The target is a bacterial DUF1820 domain-containing protein.

Target sequence: MSKPRQIYKVIFLNNGKVYELYASHIYQSELYGFIEVEAFLFGERAQMVVDPSEERLKNEFAGVQRSFIPLHAVIRIDEVEKEGISKISEAGGSNVSAFPMPLGPGGKKS

Starting antibody Fv, with heavy and light chains each numbered sequentially: VH: EVQLVESGGGLVQPGGSLRLSCAASEISFSNSTLRWVRQAPGKGLEWVSDIFRRGTTRYADSVKGRFSISRDNSKNTMYLQMSDLRAEDTAVYYCARGQITQLFALAVWGQGTTVTVSS VL: DIQMTQSPASLSASVGDRVTISCQASQDISYFLNWYQHKPGRAPKLLIFDTSRLHTGVPSRFSGSGSGTHFTLTISSLQPEDIATYYCLQLGSETLTFGGGTKVEIK

The structures and binding effects described here may be plausible, but all are computed and none is measured.

## Step 1: heavy R53Y

Heavy R53Y, in CDR-H2, leaves predicted affinity about the same. Arginine and tyrosine both pack against Y27 on a target strand, which suggests that this contact can use either a long charged side chain or an aromatic ring. Elsewhere, heavy L103 and light R53 pick up target V74, while heavy T101 loses target E79. The starting design remains the template.

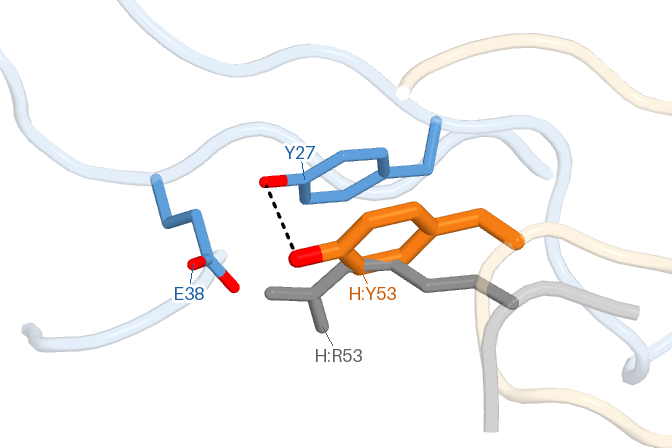
Heavy R53Y near target Y27 and E38, with the old side chain in gray, the new one in orange and target residues in blue. In every panel, a dashed line is a polar contact in that particular model; the discussion ignores those that don't recur across predictions.

## Step 2: light E94R

Reversing the charge in CDR-L3 with light E94R has a neutral predicted effect. Both side chains lie against the target loop residue Y32, probably through their aliphatic portions, so charge seems to matter little here. Light Y31 also gains contact with target M101. The change is not kept.

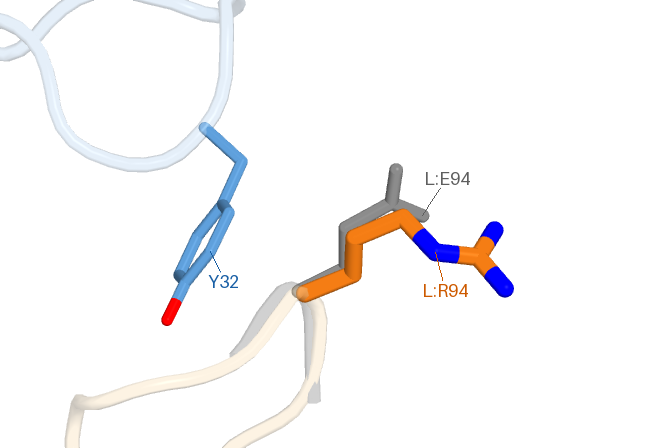
Light E94R beside target Y32, with the old binder laid onto the new pose.

## Step 3: heavy T33S, R35S, L103Y and F104I

With heavy T33S and R35S in CDR-H1 and heavy L103Y and F104I in CDR-H3, the design ranks far worse. In the template, heavy T33 and R35 hydrogen-bond to target Q28, heavy L103 packs on target I77, and heavy F104 covers target Y27, Q28 and I35.

The variant cannot be placed on the target with confidence, so its contacts are unknown. Disturbing so much around target Q28 at once is a plausible cause, but no single change can be blamed. All four are discarded.

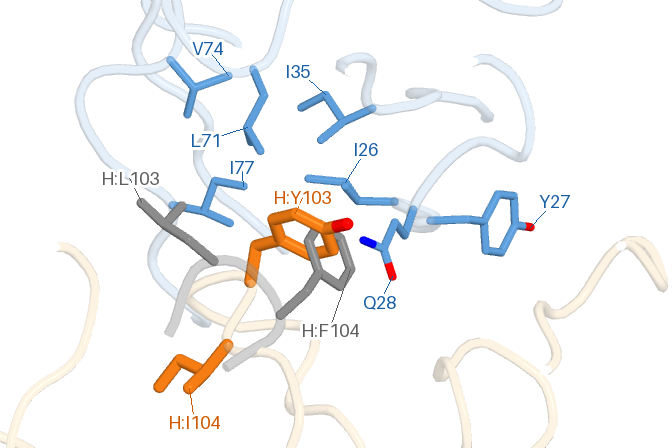
Heavy L103Y and F104I, with the variant laid onto the earlier design's pose, near target I26, Y27, Q28, I35, L71, V74 and I77.

## Step 4: light G92F

Predicted affinity increases with light G92F in CDR-L3. The backbone hydrogen bond to target Y32 is present before and after, and the new ring makes no steady contact of its own. Phenylalanine restricts a backbone more than glycine does, but the contacts do not explain the gain. This variant becomes the template.

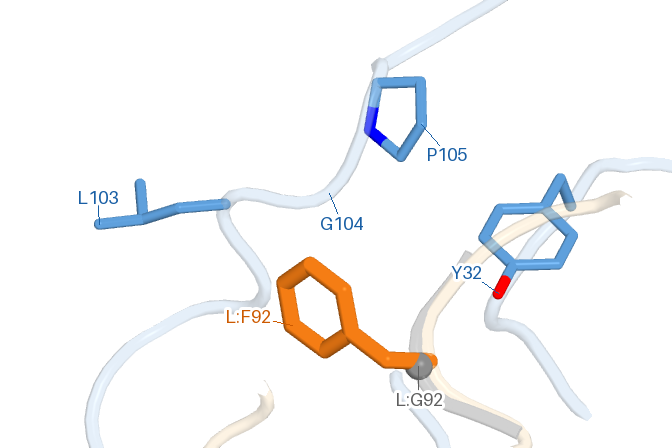
Light G92F with target Y32, L103, G104 and P105, the old binder laid onto the new pose.

## Step 5: heavy F104L

For heavy F104L in CDR-H3, the predicted effect is strongly negative. The template's phenylalanine rests on target I26, Y27, Q28 and I35, a strand surface well suited to a broad hydrophobic ring. With leucine, no reliable binding pose emerges. In this template, the smaller side chain apparently cannot take over the ring's packing, so phenylalanine stays.

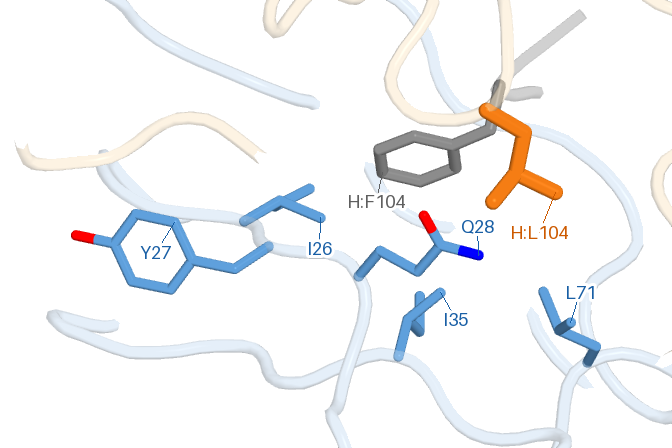
Heavy F104L with target I26, Y27, Q28, I35 and L71.

## Step 6: light Y31H

The design ranks better with light Y31H in CDR-L1. The tyrosine packs against target F99, whereas the smaller, more polar histidine has no consistent partner. Heavy T56 gains a backbone hydrogen bond to target E30, and light F92 loses its own to target Y32.

The benefit may be indirect, with the Fv settling slightly differently against the target loop that holds E30 and Y32. Histidine is carried forward in the new template.

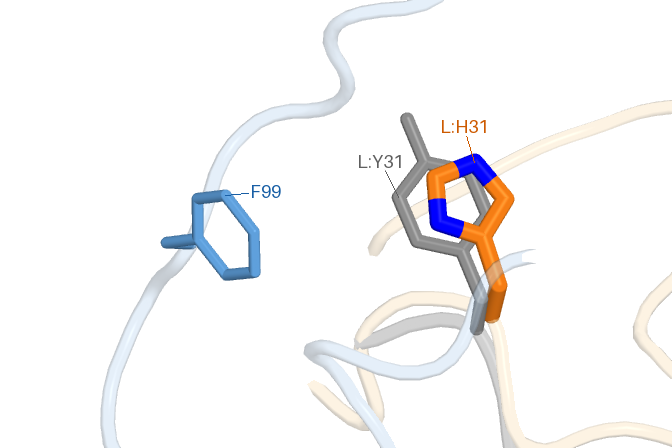
Light Y31H near target F99.

## Step 7: light T95V

Light T95V, in CDR-L3, makes no appreciable difference to predicted affinity. Neither residue stays in touch with the target, so exchanging a hydroxyl for a methyl group has little to act on. The template keeps threonine.

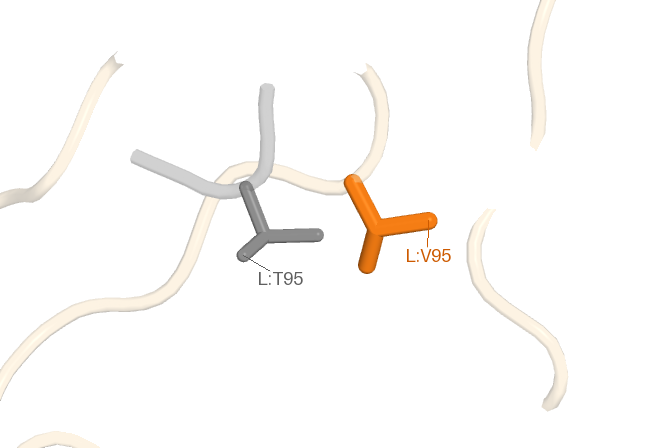
Light T95V, with no target residue close enough to be drawn.

## Step 8: heavy I100L

Predicted affinity decreases when heavy I100L is made in CDR-H3. Both isomers pack on target Y8, I26 and I77, a hydrophobic patch formed by strands. However, neighboring heavy T101 loses target I77 and E79, while heavy F52 gains target Y32 and heavy F104 gains target L71.

Isoleucine branches closer to the backbone, and that shape may seat the loop better on this patch. Hydrophobicity alone does not seem sufficient, and isoleucine is retained.

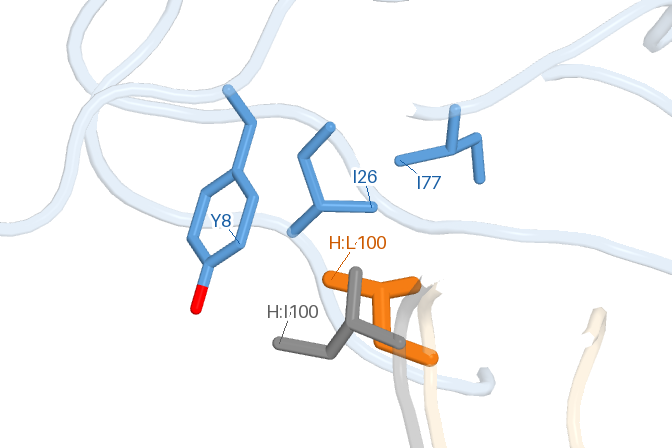
Heavy I100L against target Y8, I26 and I77.

## Step 9: heavy F104T

Heavy F104T ranks far worse than the template. The phenylalanine's packing on target I26, Y27, Q28 and I35 gives way to no lasting contact at all, and heavy T101 loses target E79. Threonine is probably too short and polar to cover this surface. As in step 5, shrinking this CDR-H3 residue on its own is costly, and the change is dropped.

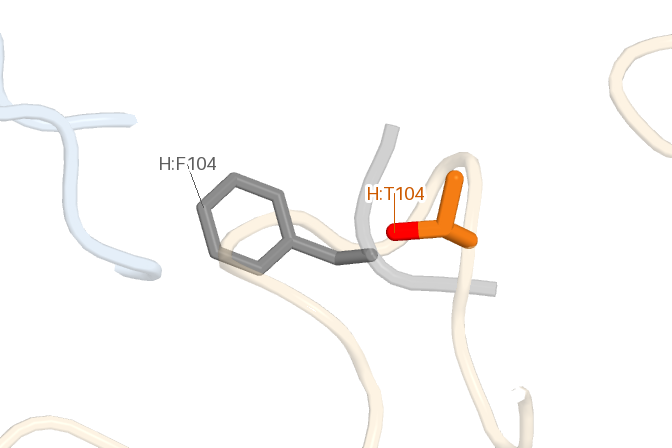
Heavy F104T, with the old binder laid onto the new pose and no target residue close enough to be drawn.

## Step 10: light F92G

Undoing step 4 with light F92G leaves the ranking essentially unchanged. The phenylalanine now only grazes target Y32, and glycine restores the backbone hydrogen bond to it. Meanwhile, heavy T33 loses its hydrogen bond to target Q28, and heavy R54 and T56 lose their backbone bonds to target E30.

These effects may offset each other. The advantage of phenylalanine seems to depend on its surroundings, which now include light H31. It stays in the template.

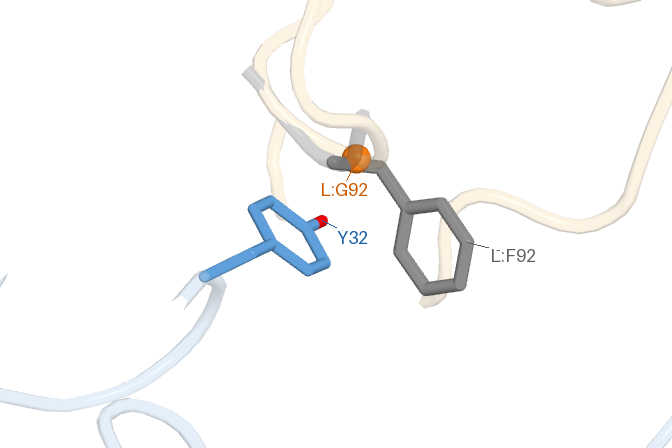
Light F92G beside target Y32, with the old binder laid onto the new pose.

## Step 11: light S93D

The predicted effect of light S93D, in CDR-L3, is negligible. Both residues hydrogen-bond to target Y32 through the backbone, which may be why the added charge is tolerated. Heavy T33 and F52 lose contact with target Q28, and heavy T56 loses its backbone bond to target E30, with no evident cost. Serine is kept.

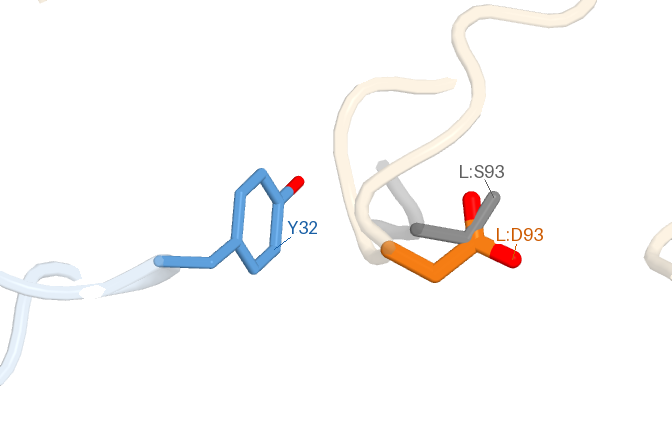
Light S93D beside target Y32.

## Step 12: heavy F52Y, R54K and F104L with light F32L

Combining heavy F52Y and R54K in CDR-H2, heavy F104L in CDR-H3 and light F32L in CDR-L1 has a positive predicted effect. The pose shifts, and heavy 52 trades packing on target Q28, S29 and E30 for E30 and Y32. Heavy K54 keeps the arginine's packing and backbone bond with target E30. It gives up a salt bridge to target E36, but also escapes the like charge of target R66.

Heavy L104 touches only Q28 of the target surface that phenylalanine covered, while light L32 preserves the packing on target L71 and H72 in a helix. Heavy T33 now packs on target Q28, light H31 hydrogen-bonds to the backbone of target H72, and light R53 packs on target R76. The heavy chain loses the R35 hydrogen bond to target Q28, the R53 salt bridge to target E38 and the T101 contact with target E79.

Heavy F104L was very unfavorable alone in step 5, so the shifted pose may rely less on a ring there. No individual change can be credited, and all four enter the template together.

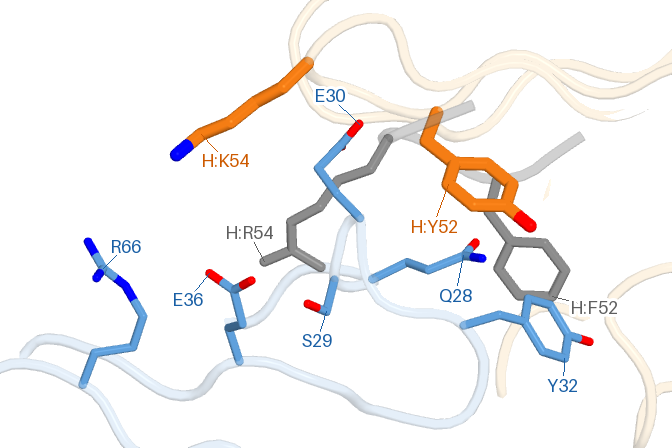
Heavy F52Y and R54K with target Q28, S29, E30, Y32, E36 and R66.

## Step 13: light S30F

Predicted affinity holds steady with light S30F in CDR-L1. Serine only brushes target H72, G104 and P105, whereas phenylalanine packs on H72, and heavy L103 gains target L71. There is apparently room for a ring here, but the extra packing brings no clear benefit and the change is not adopted.

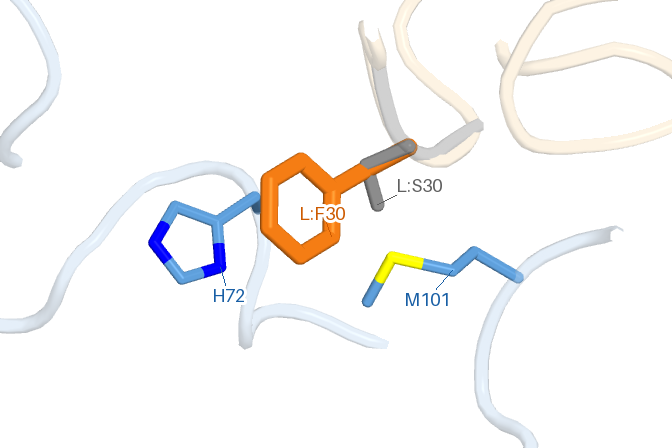
Light S30F near target H72 and M101, with the old binder laid onto the new pose.

## Step 14: heavy G55A

With heavy G55A in CDR-H2, the design ranks about level with the template. Glycine makes a backbone hydrogen bond to target E30, which alanine only skims. Neighboring CDR-H2 residues also hold E30 and may make up for the loss. Glycine remains.

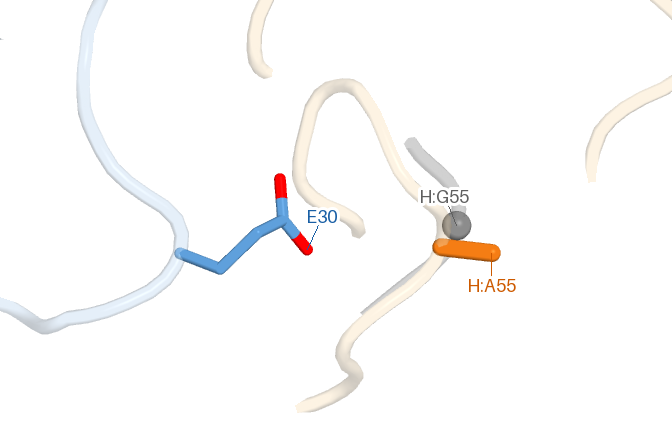
Heavy G55A beside target E30.

## Step 15: light L91H

Light L91H, in CDR-L3, is neutral in the predictions. The backbone hydrogen bond to target Y32 survives, consistent with a contact that depends little on the side chain. Heavy R35 regains its hydrogen bond to target Q28, and heavy T56 stops packing on target E30. The template is unchanged.

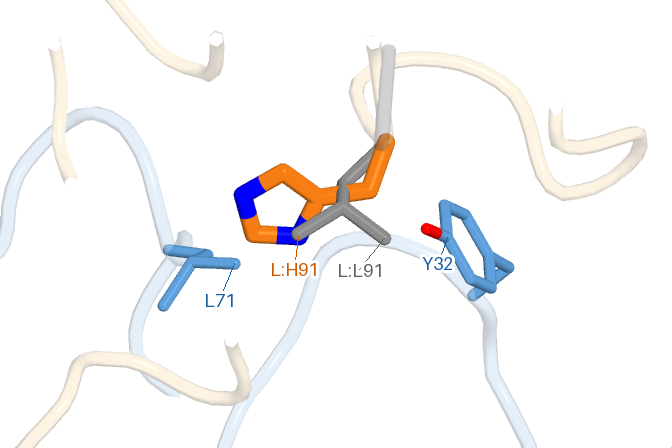
Light L91H with target Y32 and L71.

## The final design

The best design is the template from step 12, which ranks far better than the start and has a confidently predicted interface. It carries heavy F52Y, R54K and F104L, and light Y31H, F32L and G92F.

Final sequence: VH: EVQLVESGGGLVQPGGSLRLSCAASEISFSNSTLRWVRQAPGKGLEWVSDIYRKGTTRYADSVKGRFSISRDNSKNTMYLQMSDLRAEDTAVYYCARGQITQLLALAVWGQGTTVTVSS VL: DIQMTQSPASLSASVGDRVTISCQASQDISHLLNWYQHKPGRAPKLLIFDTSRLHTGVPSRFSGSGSGTHFTLTISSLQPEDIATYYCLQLFSETLTFGGGTKVEIK

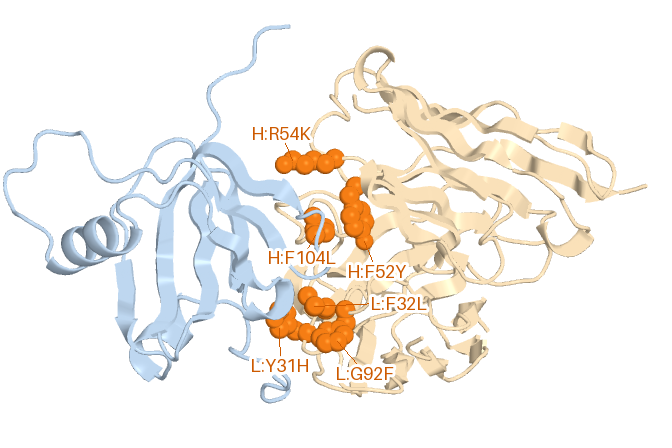
The final complex, with the target in pale blue, the binder in pale orange and the side chains that differ from the start as orange spheres.

## What the target wants

The predictions favor hydrophobic CDR-H3 packing on target Y8, I26 and I77, with isoleucine preferred to leucine at heavy 100 and support from heavy T101 and L103. Around target Q28, they favor phenylalanine at heavy 104 in the earlier templates, and accept leucine only alongside the other changes of step 12. Heavy T33 offers Q28 a small polar partner.

Target E30 is held by backbone hydrogen bonds from heavy 53 to 56, the hydroxyl of heavy T56 and the ring of heavy Y52. Heavy R53 packs on target Y27 and pairs with target E36, though tyrosine served equally in the starting design. Target Y32 takes backbone bonds from light 91 and 93, where side-chain identity appears to matter little. At target L71 and H72, the favored design places a hydrophobic residue at light 32 and a hydrogen-bonding histidine at light 31.

The predictions argue against shrinking heavy 104 in isolation or reworking it together with heavy 33, 35 and 103 as in step 3. They show no reward for the charge changes tried at light 93 and 94, or for a ring at light 30.